# Editing a nanobody against a BrnT family toxin

The target was a BrnT family toxin from Hyphomicrobiales.

Target sequence: MRSPRFTWDPAKNRLNLAKHGIAFEDVVSMFDGPRAERQDDRFDYGEIRNVAIGLANGHETTVIYTVNDDGQIRIISAWRSIEG

Starting nanobody, numbered sequentially along the chain: QVQLQESGGGLVQAGGSLRLSCAASGTIDSLNVMGWYRQAPGKERELVAGIFSSGTAYYADSVKGRFTISRDNAKNTVYLQMNSLKPEDTAVYYCAVFTISFTDPVTARTYWGQGTQVTVSS

Predicted structure:
Amino acid sequence: MRSPRFTWDPAKNRLNLAKHGIAFEDVVSMFDGPRAERQDDRFDYGEIRNVAIGLANGHETTVIYTVNDDGQIRIISAWRSIEG
Amino acid sequence: QVQLQESGGGLVQAGGSLRLSCAASGTIDSLNVMGWYRQAPGKERELVAGIFSSGTAYYADSVKGRFTISRDNAKNTVYLQMNSLKPEDTAVYYCAVFTISFTDPVTARTYWGQGTQVTVSS
Repeated sequence: MRSPRFTWDPAKNRLNLAKHGIAFEDVVSMFDGPRAERQDDRFDYGEIRNVAIGLANGHETTVIYTVNDDGQIRIISAWRSIEG
Repeated sequence: QVQLQESGGGLVQAGGSLRLSCAASGTIDSLNVMGWYRQAPGKERELVAGIFSSGTAYYADSVKGRFTISRDNAKNTVYLQMNSLKPEDTAVYYCAVFTISFTDPVTARTYWGQGTQVTVSS
């Protein structure tokens, strides 16, 4: 059985949808397009976390993710900007 | 806070060229996207082009090959070179900056300019 390319905690997905209006299923396409990213080193998360800005369904979207030991991309949170 | 100042709009005949500029003032995280959107009367605002802080650019299909986006990171300024203009390019063009703040919690914000009119006569 092949591991899926993406994974996430279903409870976090539900919370992200409720809080930010974005389901992680709708973010995965961002990883096939142009994006800018860097490591999030503000805290010791016990894992390497990355922050990326890319396009999901034509909208600028910010995602926090990590890569598991088996190479899967684990989506942790995602949101769209609010007007400043 | 970020403030945006667009310039370079105007009236031009079809087939002509214009170059838009947008300077951002204030503090912007190094992880950002600058871009151009446009809105014609009676239509929704639509993406024209964007450019990531990394320098990677993307374009709406309707402008590919005719428009070129570029940026000067030292000046926090984005440019849109518009060639081979058509009447359907007529719109108000808005500069936008999408940036993040590494606060607790992390936030993302989009800042908009006031817009500059581009009118392409046939």

All structures were computed, and every effect on binding reflects a prediction model's judgment of the interface rather than a measurement.

## 1. Phe98His

Phe98His, in CDR3, ranked about level with the template, the best design so far, which stayed unchanged. The phenylalanine had rested against the target's Ile53, Glu60 and Ser81, whereas histidine only grazed Ile53 and Ser81. This partly polar patch apparently did not need a large hydrophobic ring.

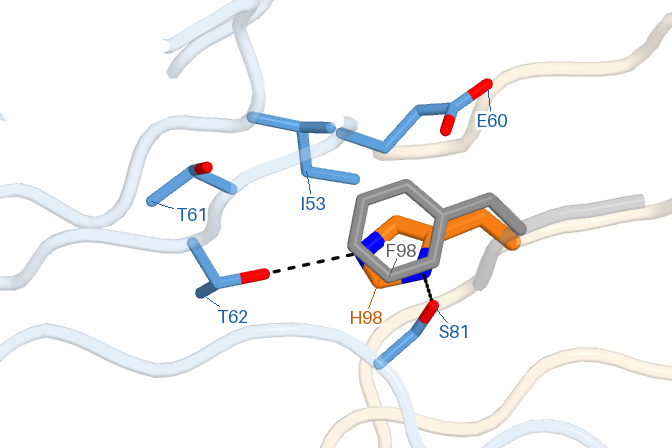
Phe98His, with the old side chain in gray, the new in orange, and target residues including Ile53, Glu60 and Ser81 in blue. Throughout, dashed lines are the polar contacts of just the one model drawn; only those that persist from model to model count as bonds in the text.

## 2. Thr107Tyr

Thr107Tyr, also in CDR3, left the ranking essentially unchanged and was not kept. Tyrosine lay against the target's Trp79, which threonine had only brushed. However, the binder's Val106 traded Trp79 for target Ile82, and its Tyr58 lost a hydrogen bond to target Glu60, so gains and losses may have canceled.

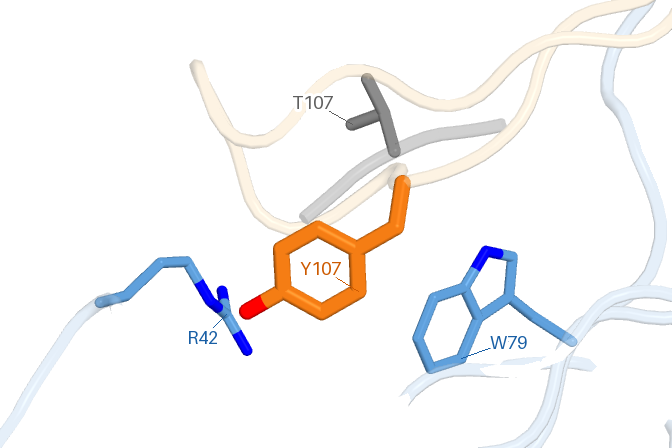
Thr107Tyr with target Arg42 and Trp79.

## 3. Ile100Leu

The CDR3 edit Ile100Leu made binding no more or less likely, by the model, and was set aside. Leucine kept isoleucine's contacts with target Ile53 and Thr62 and added Val51, while the binder's Val33 lost touch with Ile53. Either aliphatic shape seemed to suit this largely hydrophobic strand surface.

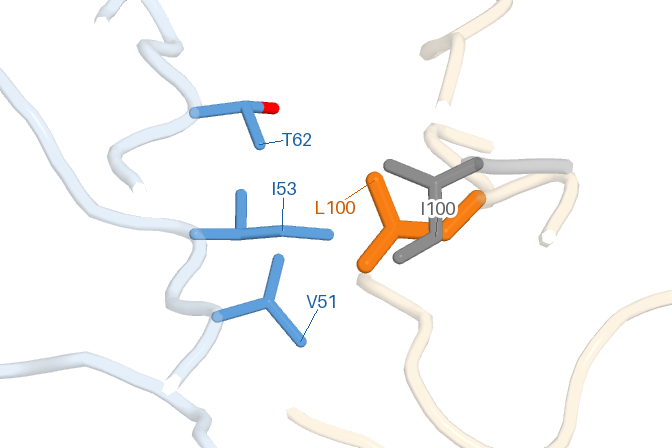
Ile100Leu with target Val51, Ile53 and Thr62.

## 4. Phe52Asn

With Phe52Asn in CDR2, the mutant ranked about the same, and the template stood. Phenylalanine had covered target Pro34, Arg35, Ala36, Ile53 and Gly54. Asparagine retained Pro34 and hydrogen-bonded to the Arg35 backbone. The pose shifted: the binder's Leu31 left target Glu37, Val51 and Ile53, while its Val33 reached Pro34 and Arg35 and its Leu47 reached Gly58. This rearrangement may have compensated for the missing ring.

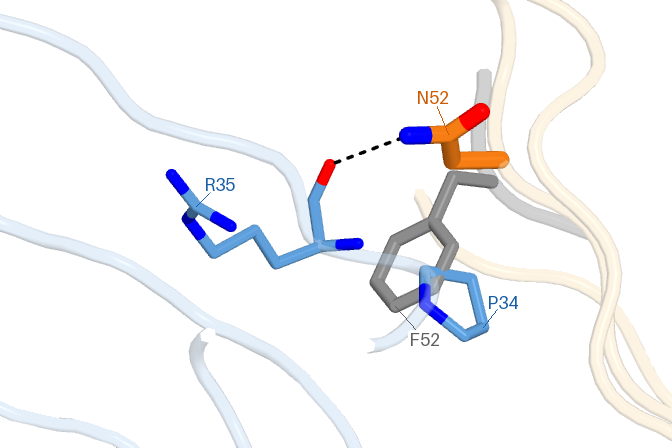
Phe52Asn with target Pro34 and Arg35, the old binder laid onto the new pose.

## 5. Ala108Leu

Ala108Leu ranked worse and was dropped. This CDR3 alanine had sat against target Ser81 and formed a backbone-to-backbone hydrogen bond with Ile82. Leucine added contact with target Trp79 but lost that bond, and the binder's Val106 came away from Trp79. The larger side chain probably kept the two backbones from pairing closely.

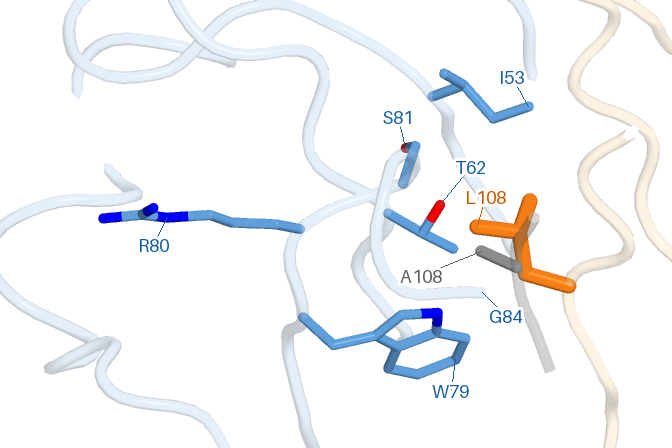
Ala108Leu with target residues including Trp79 and Ser81.

## 6. Arg109Tyr

Arg109Tyr ranked better and became the template. Arginine, in CDR3, had touched target Gly84 and hydrogen-bonded to the Glu83 backbone. Tyrosine gave up the bond but lay across both Ile82 and Gly84. A flat ring plausibly covered this end of the target chain better than a flexible, charged side chain.

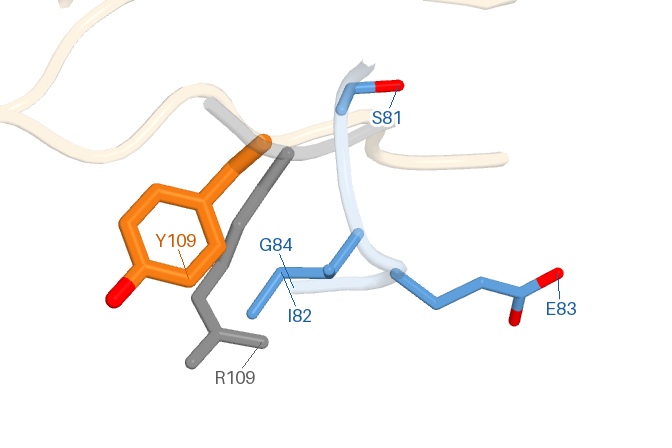
Arg109Tyr with target Ser81, Ile82, Glu83 and Gly84.

## 7. Phe52Tyr

The model judged Phe52Tyr less likely to bind, so phenylalanine stayed. Tyrosine preserved the ring's contacts and added a hydrogen bond to the target's Pro34 backbone, though the binder's Ile100 lost target Ile53. Since asparagine had been tolerated, polarity alone was an unlikely cause. The longer side chain may have fitted awkwardly, but the contacts gave no clear answer.

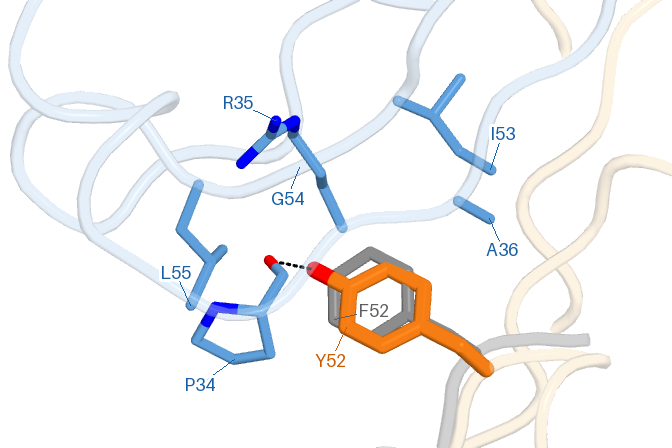
Phe52Tyr with target residues including Pro34, Ala36 and Ile53.

## 8. Ala108Leu

Ala108Leu, now in the template carrying Tyr109, again ranked worse and was discarded. Leucine reached target Ile53 and Trp79 as well as Ser81, yet alanine's backbone bond to Ile82 disappeared once more. The repeat suggested that this pairing mattered more than extra hydrophobic contact.

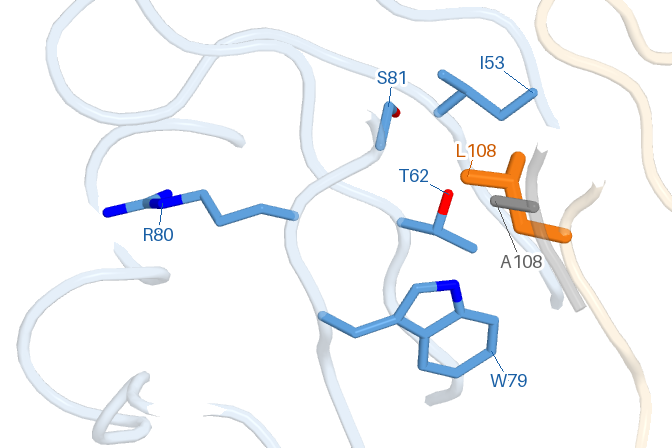
Ala108Leu with target residues including Ile53, Trp79 and Ser81.

## 9. Tyr58Leu

Tyr58Leu, in CDR2, ranked on a par with the template and was not adopted. Leucine kept contact with target Leu55 and added Pro34, but could not make tyrosine's hydrogen bond to Glu60. New hydrogen bonds, from binder Ser30 to target Arg38 and from binder Tyr37 to the target's Gly58 backbone, may have offset the loss.

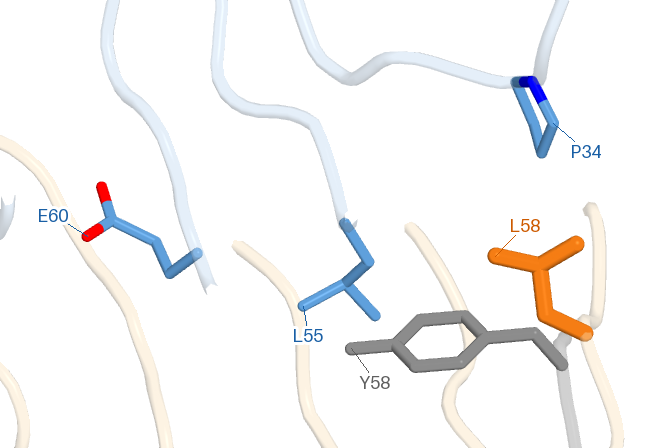
Tyr58Leu with target Pro34, Leu55 and Glu60.

## 10. Tyr109Lys

Tyr109Lys ranked worse, and tyrosine remained. Where the ring had covered target Ile82 and Gly84, lysine found no lasting partner. The binder's Tyr37 and Phe98 gained contact with Ile82, but its Thr107 lost that contact and its Ala108 lost the backbone bond. With both arginine and lysine ranking below tyrosine, the ring seemed to help seat this stretch of CDR3.

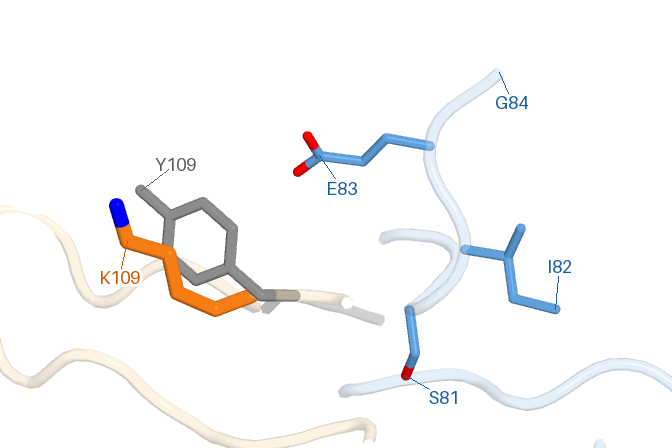
Tyr109Lys with target Ser81, Ile82, Glu83 and Gly84.

## 11. Phe98His, Ser101Val and Thr110Ile

Together, the CDR3 edits Phe98His, Ser101Val and Thr110Ile made binding more likely, by the model, and all were carried forward. His98 kept phenylalanine's contact with target Glu60 and hydrogen-bonded to Ser81. Ile110 gave up threonine's hydrogen bond to that serine and leaned against Ser81 and Glu83, retaining the backbone bonds to Ile82 and Gly84. Position 101 made no stable contact before or after.

Histidine may have taken over threonine's polar role while isoleucine added nonpolar surface. Phe98His alone had been neutral in an earlier template, however, and no single edit could be credited.

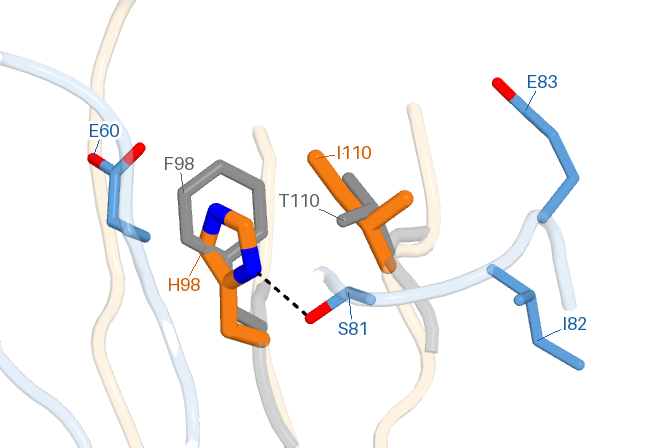
Thr110Ile and Phe98His with target Glu60, Ser81, Ile82 and Glu83.

## 12. Tyr58Val, Thr103Glu and Tyr111Gln

The mutant combining Tyr58Val, Thr103Glu and Tyr111Gln ranked far worse and was rejected. Val58 touched target Pro34 and Leu55 but lost tyrosine's contact and hydrogen bond with Glu60. In CDR3, Glu103 preserved threonine's backbone bond to target Arg42, while Gln111 only skimmed Gly84, where tyrosine had rested. Removing both rings may have loosened separate parts of the interface, though the edits' effects could not be disentangled.

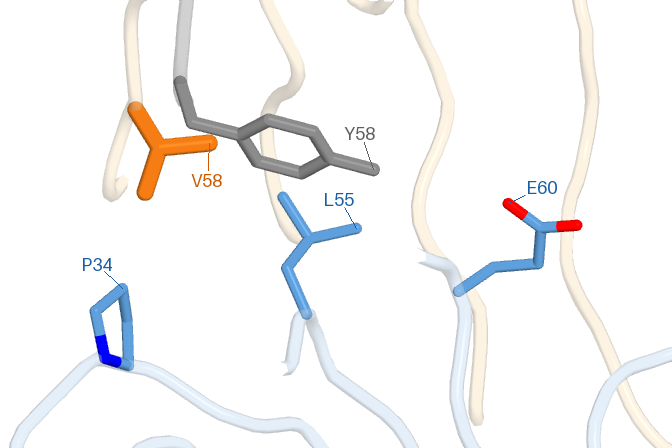
Tyr58Val with target Pro34, Leu55 and Glu60.

## 13. Asp29Phe

Asp29Phe, in CDR1, ranked better and joined the template. Aspartate had formed a salt bridge with target Arg38, whereas phenylalanine made no persistent contact with the target. The binder's Val106 gained target Val51, while its Leu31 lost Arg38 and its Thr56 lost Pro34. The salt bridge was evidently dispensable, but the contacts did not explain the improvement.

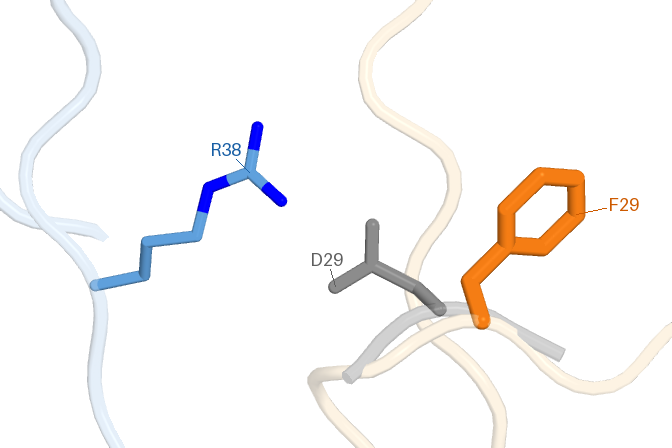
Asp29Phe with target Arg38.

## 14. Thr103Asp, Ala108Asn and Tyr109Val

Thr103Asp, Ala108Asn and Tyr109Val together left the nanobody far less likely to bind, by the model, and none was kept. The mutant could not be placed reliably on the target. In the template, Thr103 and Ala108 had made backbone bonds to target Arg42 and Ile82, respectively, and Tyr109 had covered Ile82 and Gly84. Earlier mutants made the edits at 108 and 109 plausible suspects, without establishing either as the cause.

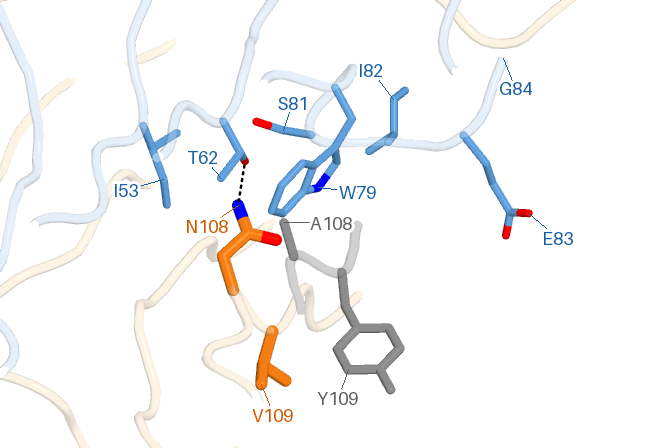
Ala108Asn and Tyr109Val with target residues including Trp79, Ser81, Ile82 and Gly84.

## 15. Val33Gly

Val33Gly ranked far worse and was abandoned. This CDR1 valine had touched target Ile53, and with glycine the model found no dependable binding arrangement. That contact had lapsed without penalty in the Ile100Leu mutant, so valine may also have been needed to fill space or stiffen the binder's backbone.

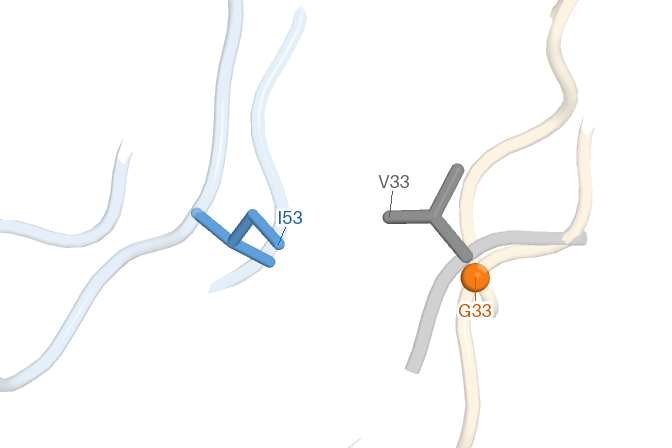
Val33Gly with target Ile53, the mutant laid onto the template's pose.

## 16. Tyr58Lys

The ranking was far worse for Tyr58Lys, so the template held. Lysine still touched target Pro34 and Leu55, but lost tyrosine's interactions with Glu60 and formed no salt bridge in their place. The binder's Phe52 also left target Ile53. Leucine had lost the same hydrogen bond harmlessly in an earlier template, so placing a charge beside nonpolar residues was the likelier problem.

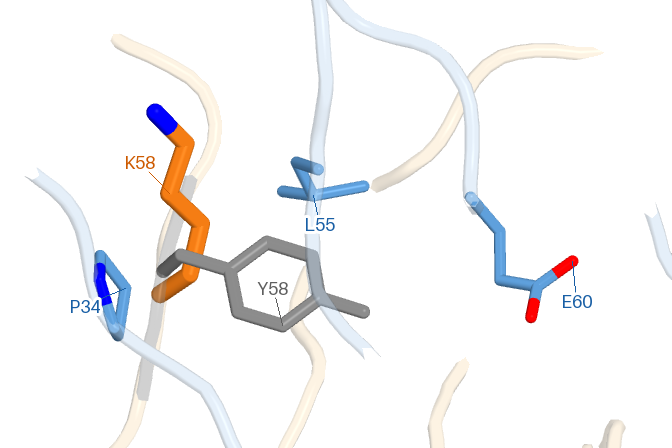
Tyr58Lys with target Pro34, Leu55 and Glu60.

## 17. Phe102His

Phe102His ranked far worse and was not retained. The CDR3 phenylalanine had nestled among target Arg38, Asp40, Arg42 and Val51. Histidine kept Arg38, Val51 and the backbone bond to Arg42, but no longer lay against Asp40 or Arg42. A new contact between binder Asp104 and target Phe43 did not compensate. The smaller, more polar ring was probably a poorer partner for the valine and the arginine side chains.

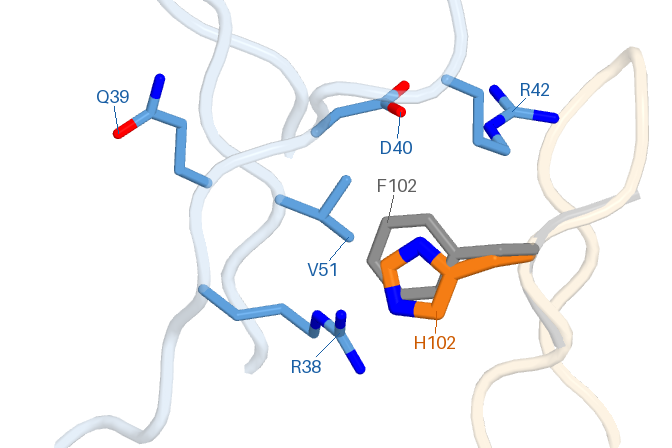
Phe102His with target residues including Arg38, Asp40, Arg42 and Val51.

## What the predictions favor on this target

The best design carried Asp29Phe, Phe98His, Ser101Val, Arg109Tyr and Thr110Ile. It ranked far better than the starting nanobody, and its predicted interface was confident.

Final sequence: QVQLQESGGGLVQAGGSLRLSCAASGTIFSLNVMGWYRQAPGKERELVAGIFSSGTAYYADSVKGRFTISRDNAKNTVYLQMNSLKPEDTAVYYCAVHTIVFTDPVTAYIYWGQGTQVTVSS

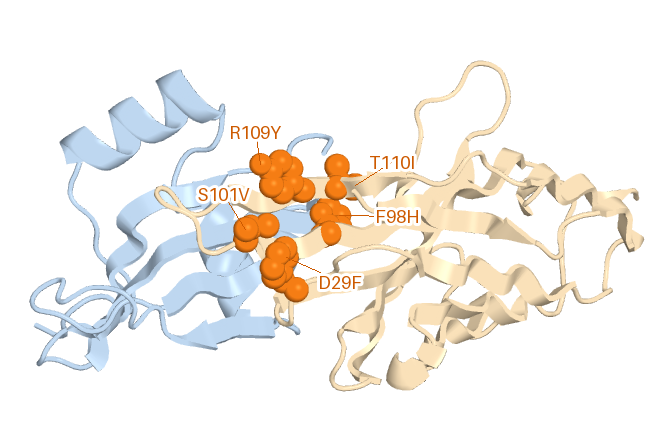
The final complex, with the target in pale blue, the binder in pale orange and side chains that differ from the start as orange spheres.

The predictions favored hydrophobic cover over the target's strands around Val51 and Ile53, supplied by the binder's Leu31, Val33, Phe52 and either isoleucine or leucine at 100. On one side, binder position 102 preferred phenylalanine among target Arg38, Arg42 and Val51. On the other, position 58 accepted tyrosine or leucine beside target Leu55.

Along the target's last residues, Ser81 to Gly84, the model favored backbone pairing with CDR3, a small alanine at binder position 108 and an aromatic ring at 109. His98 and Ile110 suited target Ser81, though their benefit appeared only together with Val101.

The edits to avoid, by these predictions, were glycine at 33, tyrosine at 52, lysine at 58 or 109, histidine at 102 and a bulky leucine at 108. An added hydrogen bond did not guarantee a better ranking, and the salt bridge to target Arg38 was not required.